# Mutations at the interface of a minibinder for an Alcanivorax RNA 2',3'-cyclic phosphodiesterase

The starting design is an 83-residue helical minibinder that lays its second and third helices against RNA 2',3'-cyclic phosphodiesterase from Alcanivorax. Every structure and outcome described here comes from computational prediction rather than measurement.

Target sequence: MRCFIGVHVAGRLSQDCRMLAMGLPAATPRPNLHMTLAFLGERPQGFIDKLCPALSVTAAQTSPFTLTFDRCEPFPAAQGPFLALTTDAPPQLLVLHQRIWDTLVNFGVIRESRALRPHITLAKPGQSMSIKEGQWPLPVNEICLYASEPGQQGGAPSYRPLSRFALADG

Starting design: MKISEMSFEELRKELSILQYKVNNLKLTSEEYREIFKIAKKMFSAVLDAEEKDEELEESIFKLGRKIVKKTKNDPNFNYEELL

Predicted starting complex, target first:
């Protein structure tokens, strides 16, 4: 199954994301809103079963924090194709990301060479969009392992939570 | 009555009226703009509600999407101003 690790977007932030995407094509459905931390690719159930206890330990090493997104902009490039909330990665997120990848490498996942670019994908517009500045806080209290399931008849993929791993107060 | 005070039943009735107008009438740029502003207020109200109504939420979103599609070539309509 295709898997990734991310932070689920819910509550007020999910409402703000939906309002920002109103009228836009291929808008992210509210259940799918997330920030990706690591792509795992295609993995068998046995791999997932062994990884989950290790991710639980990894998550518990980092205290919860709030990540505030401050731009709504074309992503990954100036021409898109997406519209996303973005921000620069603060130290707390970089540490969490590094710990996740140290765990994944121990399980044989090839380390991603590109730097983390924190983002929440809102939609896929048919044209360039203006940059908007703002303050959109994301509470980071847990990480989630998702299965990415293909959409029916070319629809948006479905992201099914497989497991959630709480961060712990240090 | 203000949109923030409407029940989901009242919002569904208003949505039906707006859907009819967008689907069946030839509207001016200003009329599209006003309907989109109303749809945003309705969407905000549904999103803020304690109870969720995913069908109503998506129906209002689709109305907004339809307006943007119908106005994509209108030089007097800039949907980015309404986001």
């Amino acid at each position: 199954m295709r898997c990734f690790i991310g932070v689920h977007v819910a509550g007020r932030l999910s409402q703000d994301c939906r309002m920002l995407a109103m009228g836009l094509p291929a808008a992210t459905p509210r259940p799918n809103l997330h920030m990706t931390l690591a792509f795992l690719g295609e993995r068998p159930q046995g791999f997932i079963d062994k990884l989950c206890p290790a991710l639980s330990v990894t998550a518990a090493q980092t205290s919860p924090f709030t990540l505030t997104f401050d731009r709504c902009e074309p992503f990954p490039a100036a021409q898109g194709p997406f519209l996303a909330l973005t921000t620069d990665a603060p130290p707390q997120l970089l540490v969490l990301h590094q710990r996740i990848w140290d765990t994944l490498v121990n399980f044989g996942v090839i380390r991603e060479s590109r730097a983390l670019r924190p983002h929440i994908t809102l939609a896929k517009p048919g044209q360039s969009m203006s940059i908007k500045e703002g303050q959109w806080p994301l509470p980071v209290n847990e990480i989630c392992l998702y299965a990415s399931e293909p959409g029916q008849q070319g629809g948006a993929p479905s992201y099914r939570p497989l497991s959630r791993f709480a961060l712990a107060d240090g | 009555m203000k949109i923030s005070e409407m029940s989901f039943e009242e919002l569904r009735k208003e949505l039906s009226i707006l859907q009819y107008k967008v689907n069946n009438l030839k509207l001016t740029s200003e009329e599209y703009r006003e309907i989109f502003k109303i749809a945003k207020k309705m969407f905000s109200a549904v999103l803020d509600a304690e109870e969720k109504d995913e069908e109503l939420e998506e129906s209002i979103f689709k109305l907004g999407r339809k307006i943007v599609k119908k106005t994509k070539n209108d030089p007097n309509f800039n949907y980015e101003e309404l986001l």

Binder residues F36, K40, F43, S44, L47 and F61 cover a target helix and the adjoining loop, around R18, M19 and M22. Nearby, binder D48, E57 and E58 form salt bridges with target arginines. Binder R65 and V68 lie along the target's G23–P25 loop, and the binder's tail reaches target M129 and S130. Each design is compared with the baseline, the best design up to that point.

## 1. K40T and L47F

In binder helix 2, K40 rests on target M19 and M22, while L47 touches target Q15 and M19. The double mutant ranks lower and is set aside. T40 keeps both methionine contacts, but F47 leaves M19 and lies against target S14, Q15 and R30. Binder E57 also loses its salt bridge to target R18. The ring may fit poorly, although neither mutation is tested alone.

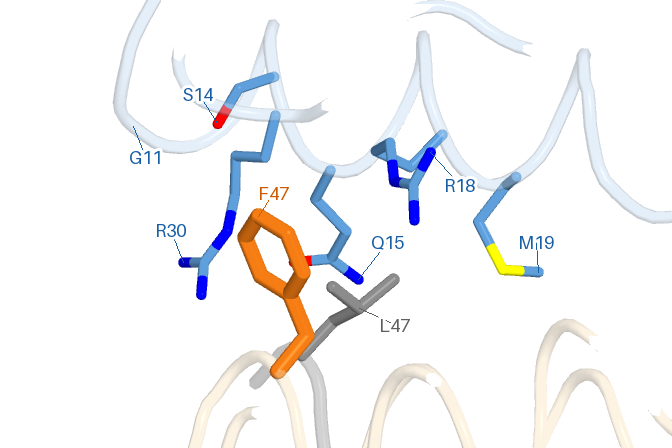
L47F with target G11, S14, Q15, R18, M19 and R30, showing the old side chain in gray, the new one in orange and target residues in blue. The close-ups each come from a single predicted structure, whose polar contacts are dashed; the discussion ignores those that don't recur across predictions.

## 2. E30K and D48K

Two helix 2 acids become lysines: E30, which has no stable target contact, and D48, which pairs with target R12. The mutations are predicted to improve binding, and this design becomes the baseline. K30 stays unengaged and K48 only grazes target Q15. Elsewhere, binder L47 gains contact with target R18, and binder R65 hydrogen-bonds to the target G23 backbone. The salt bridge appears dispensable, but which mutation helps is unresolved.

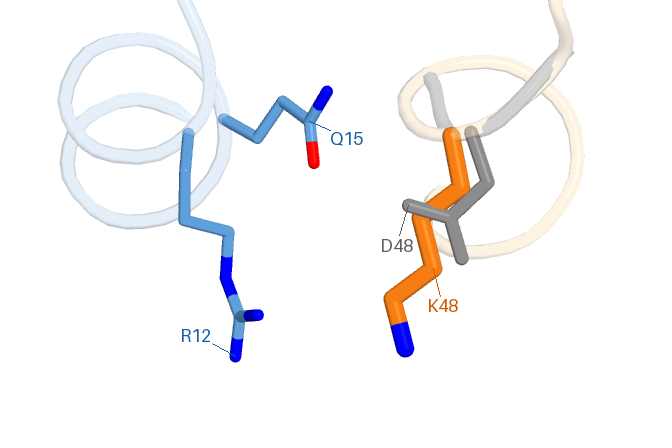
D48K beside target R12 and Q15.

## 3. L47D and F61A

Binder L47 touches target Q15, R18 and M19, and F61, in helix 3, covers target R18, A21, M22 and A27. Replacing both is predicted to be strongly deleterious, so the baseline stays. D47 forms a salt bridge with target R30, A61 scarcely reaches the target, and helix 3 loses contacts with the target loop. One new charge pair probably cannot replace so much nonpolar packing.

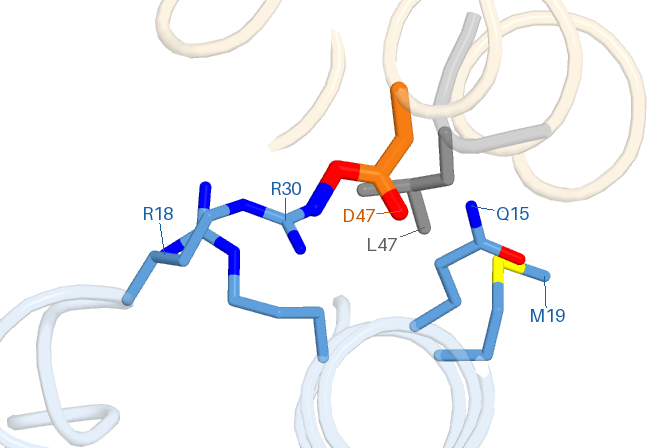
L47D among target Q15, R18, M19 and R30.

## 4. F43Y

This mutation adds a hydroxyl to binder F43, the helix 2 ring lying on target R18, M19 and M22. The design ranks far lower and is dropped. Y43 keeps the methionines but loses R18, and binder K40, S44 and L47 each shed a contact, despite gains by F36 and R65. The site probably has neither room nor a partner for the hydroxyl.

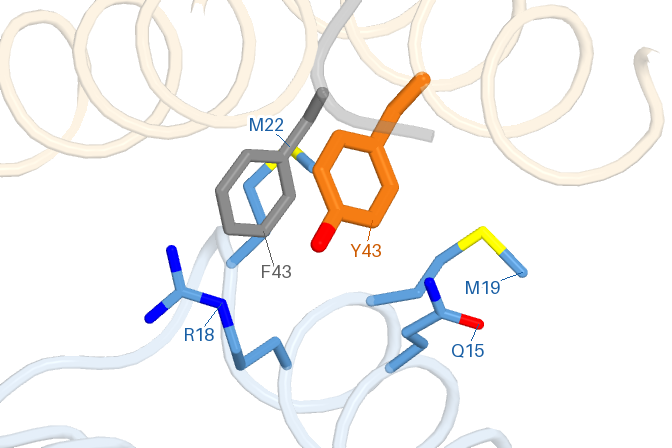
F43Y with target Q15, R18, M19 and M22.

## 5. F43E and S44W

Binder F43 and S44 share target M19, with F43 also touching R18 and M22. Together these mutations are predicted to impair binding severely, and neither is kept. The binder shifts: E43 hydrogen-bonds to target Q15 and pairs with target R30, while W44 meets target G11 and R12. The new polar contacts seem a poor exchange for the original hydrophobic fit.

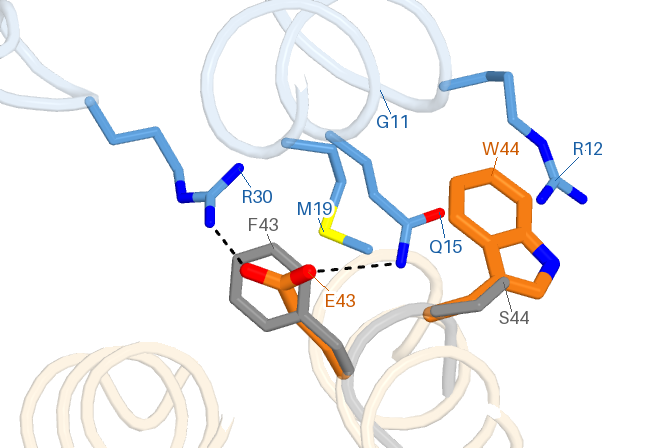
F43E and S44W near target G11, R12, Q15, M19 and R30, with the old binder superimposed on the new pose.

## 6. S44V and G64S

Binder S44 touches target M19, whereas G64, in helix 3, only brushes target M22 and G23. The pair is predicted to be neutral, leaving the baseline unchanged. V44 retains M19, and S64 contacts M22 and hydrogen-bonds to the G23 backbone. Binder K40 and L47 both lose M19, so gains and losses may cancel.

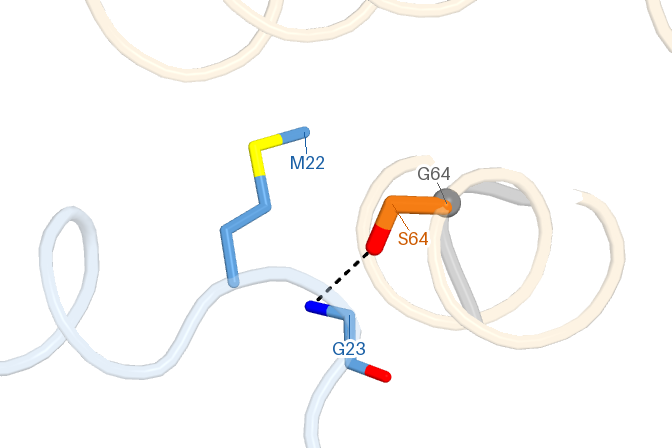
G64S next to target M22 and G23.

## 7. K40E and K52P

Binder K40 lies across target M19 and M22, and K52, in the loop between helices 2 and 3, sits just within reach of target R30. This design ranks lower and is not retained. E40 still touches both methionines, and P52 has no lasting contact. The charge reversal or proline's restricted backbone could be responsible; the contacts do not distinguish them.

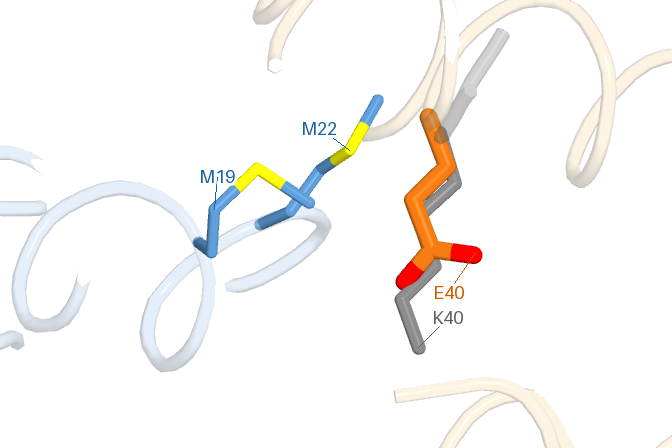
K40E against target M19 and M22.

## 8. F36L

Leucine replaces binder F36, a helix 2 residue resting on target M22. The mutation is predicted to be deleterious and is discarded. L36 loses M22 and merely skims target G23, while binder L47 and E57 lose target R18. New contacts from binder V68 and N78 apparently do not compensate, suggesting that the larger ring helps seat the helix.

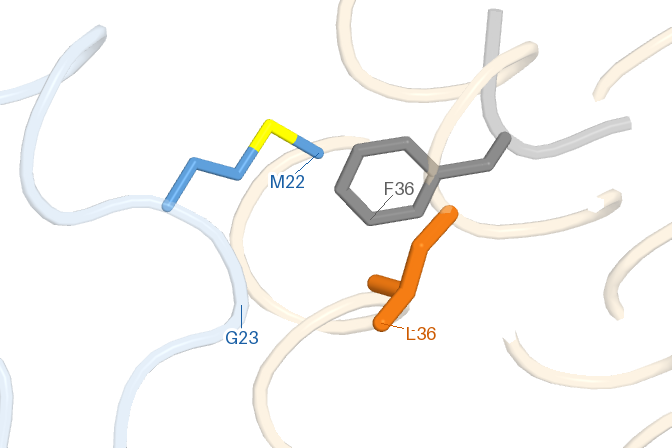
F36L near target M22 and G23.

## 9. F43E

Glutamate, now as a single mutation, replaces the binder ring that covers target R18, M19 and M22. Predicted binding is greatly impaired, and the baseline stands. The binder cannot be placed reliably, so no new contacts can be assigned. Burying a carboxylate against methionines is probably too costly, even with an arginine nearby.

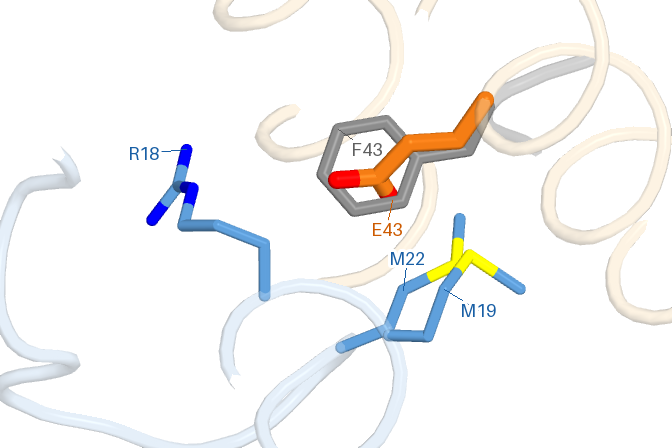
F43E superimposed on the earlier design's pose, with target R18, M19 and M22.

## 10. F43M and L47R

Binder F43 and L47, one helical turn apart, both contact target R18 and M19. The design ranks far lower and goes no further. Its placement is too uncertain to interpret. Methionine lacks the ring's rigid face, and arginine would bring positive charge toward target R18 and R30, so either could contribute.

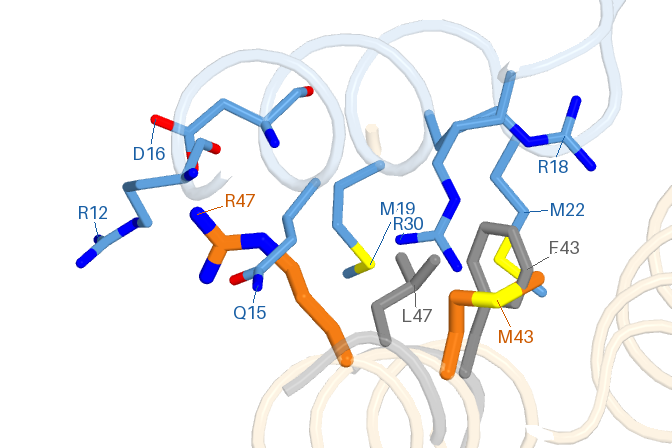
L47R and F43M overlaid on the earlier design's pose, with target R12, Q15, D16, R18, M19, M22 and R30.

## 11. R65F

In helix 3, binder R65 runs along target G23, L24 and P25 and hydrogen-bonds to the G23 backbone. Phenylalanine here is predicted to impair binding and is not adopted. F65 touches the same residues but cannot donate the hydrogen bond. An exposed loop backbone plausibly prefers a polar partner.

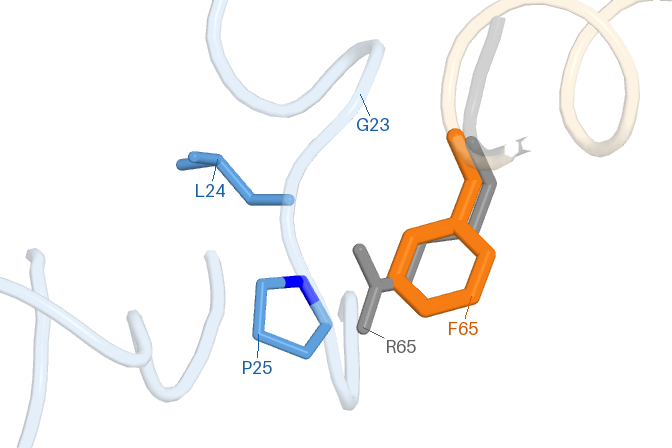
R65F along target G23, L24 and P25.

## 12. R65K and E80L

Binder R65 spans the target's G23–P25 loop, while E80, in the tail, touches target M129 and hydrogen-bonds to S130. The combination ranks lower, and both original residues stay. K65 touches only G23, without the hydrogen bond, and L80 keeps only M129. Binder Y79 gains a hydrogen bond to target Q127, but the losses at one or both sites probably outweigh it.

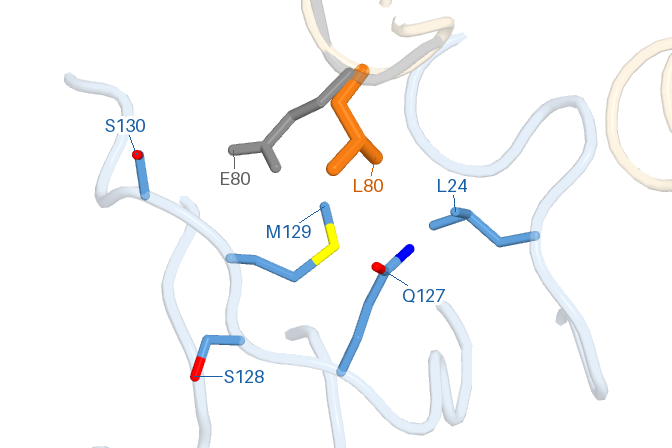
E80L with target L24, Q127, S128, M129 and S130.

## 13. F36Y and F43L

Both binder phenylalanines touch target M22, and F43 also covers target R18 and M19. The pair is predicted to be deleterious and is left behind. Y36 keeps M22 and hydrogen-bonds to its backbone. L43 holds the methionines but loses R18, and binder R65 loses its hydrogen bond. Leucine may fill the site incompletely, though its effect cannot be separated from that of F36Y.

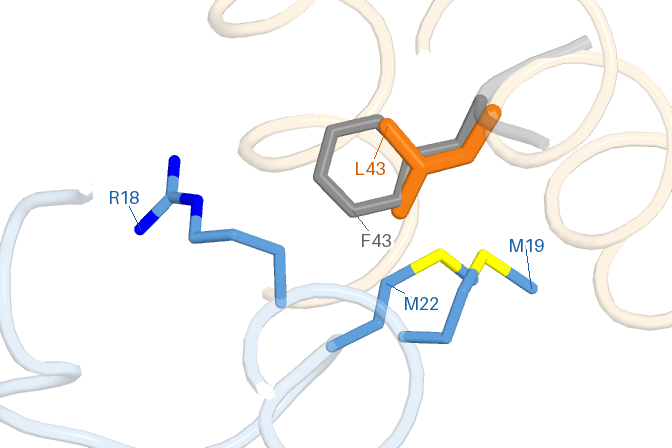
F43L against target R18, M19 and M22.

## 14. K40R

Binder K40, lying over target M19 and M22, is exchanged for the other long basic residue. The design ranks higher and becomes the baseline. R40 preserves both contacts and adds a hydrogen bond to the M19 backbone. That bond is the likely benefit, as the guanidinium group can reach a carbonyl while the aliphatic stem stays packed.

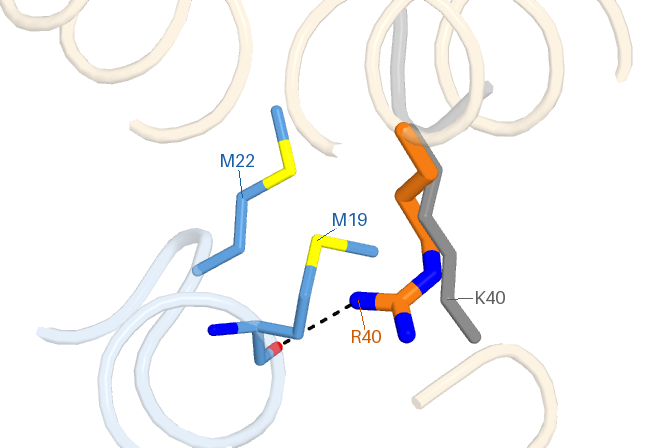
K40R beside target M19 and M22.

## 15. E9D

Binder E9, in helix 1, has no persistent target contact. Shortening it leaves the ranking essentially unchanged, and the mutation is not carried forward. D9 likewise makes no stable contact, consistent with a conservative change outside the interface.

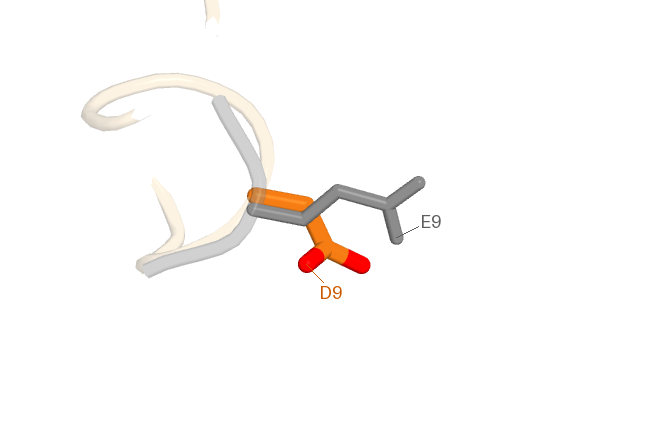
E9D, with no target residue near enough to be drawn.

## 16. S44K and D53N

Binder S44 touches target M19, while loop residue D53 has no regular target partner. The mutations are predicted to be beneficial, and both enter the baseline. K44 still contacts M19, N53 remains unengaged, and binder K52 no longer sits close to the like charge of target R30. Reduced repulsion or lysine's longer nonpolar stem may help, but neither mutation can be credited alone.

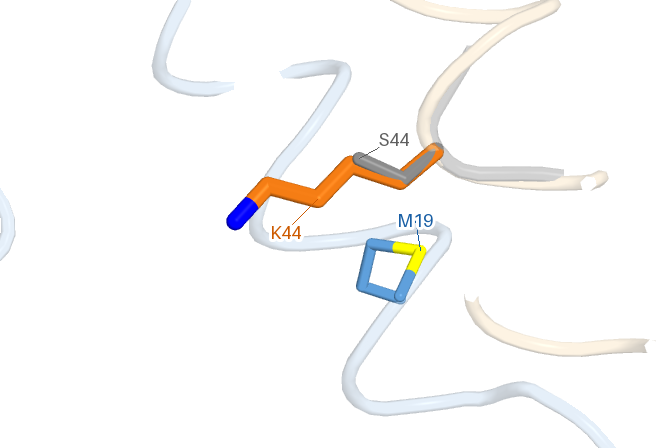
S44K next to target M19.

## 17. R40E

This mutation reverses the charge of binder R40, which touches target M19 and M22 and hydrogen-bonds to the M19 backbone. The design ranks far lower, so arginine stays. E40 retains only M22. Glutamate is shorter and cannot donate a hydrogen bond to a carbonyl, which probably explains the loss and is consistent with design 7.

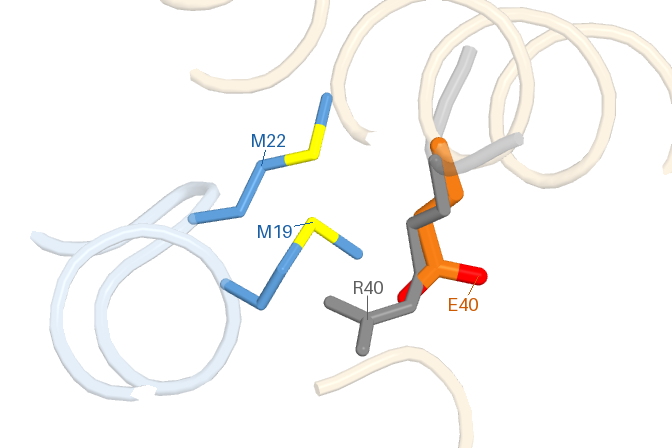
R40E with target M19 and M22.

## The final design

Design 16 is the best overall. It carries E30K, K40R, S44K, D48K and D53N, ranks far higher than the starting design, and has a confidently predicted interface.

Final sequence: MKISEMSFEELRKELSILQYKVNNLKLTSKEYREIFKIARKMFKAVLKAEEKNEELEESIFKLGRKIVKKTKNDPNFNYEELL

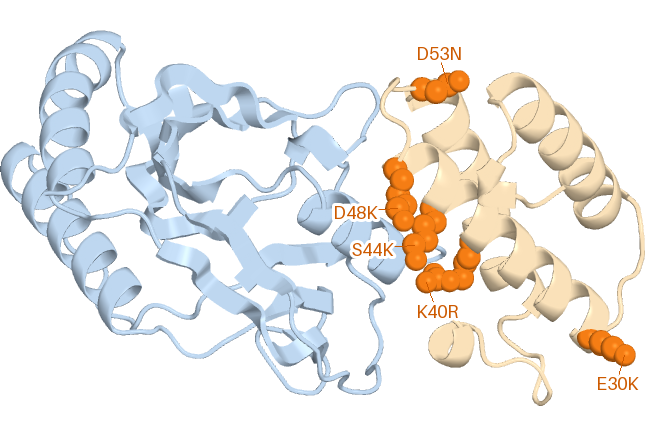
The final complex, with the target in pale blue, the binder in pale orange and side chains that differ from the start as orange spheres.

## What the predictions favor

The predictions favor nonpolar cover for target M19, M22 and the stem of R18, bordered by hydrogen bonds to the target backbone. Binder position 43 is the clearest case: phenylalanine is preferred, and even tyrosine is heavily penalized. F36 is preferred to leucine, although it is not among the final model's contacts. L47 and F61 also appear worth keeping, on evidence from paired mutations only.

At the border, arginine is favored at binder position 40, where it both packs and donates a hydrogen bond. Arginine also suits position 65, though its bond to target G23 does not appear in every model. Position 44 accepts serine, valine or lysine in the combinations tried. Binder E80 keeps its link to target S130, and E57 and E58, never mutated, pair with target arginines.

The changes to avoid are acidic residues at binder positions 40 and 43, smaller side chains over the methionine patch, and trading that patch's packing for new salt bridges.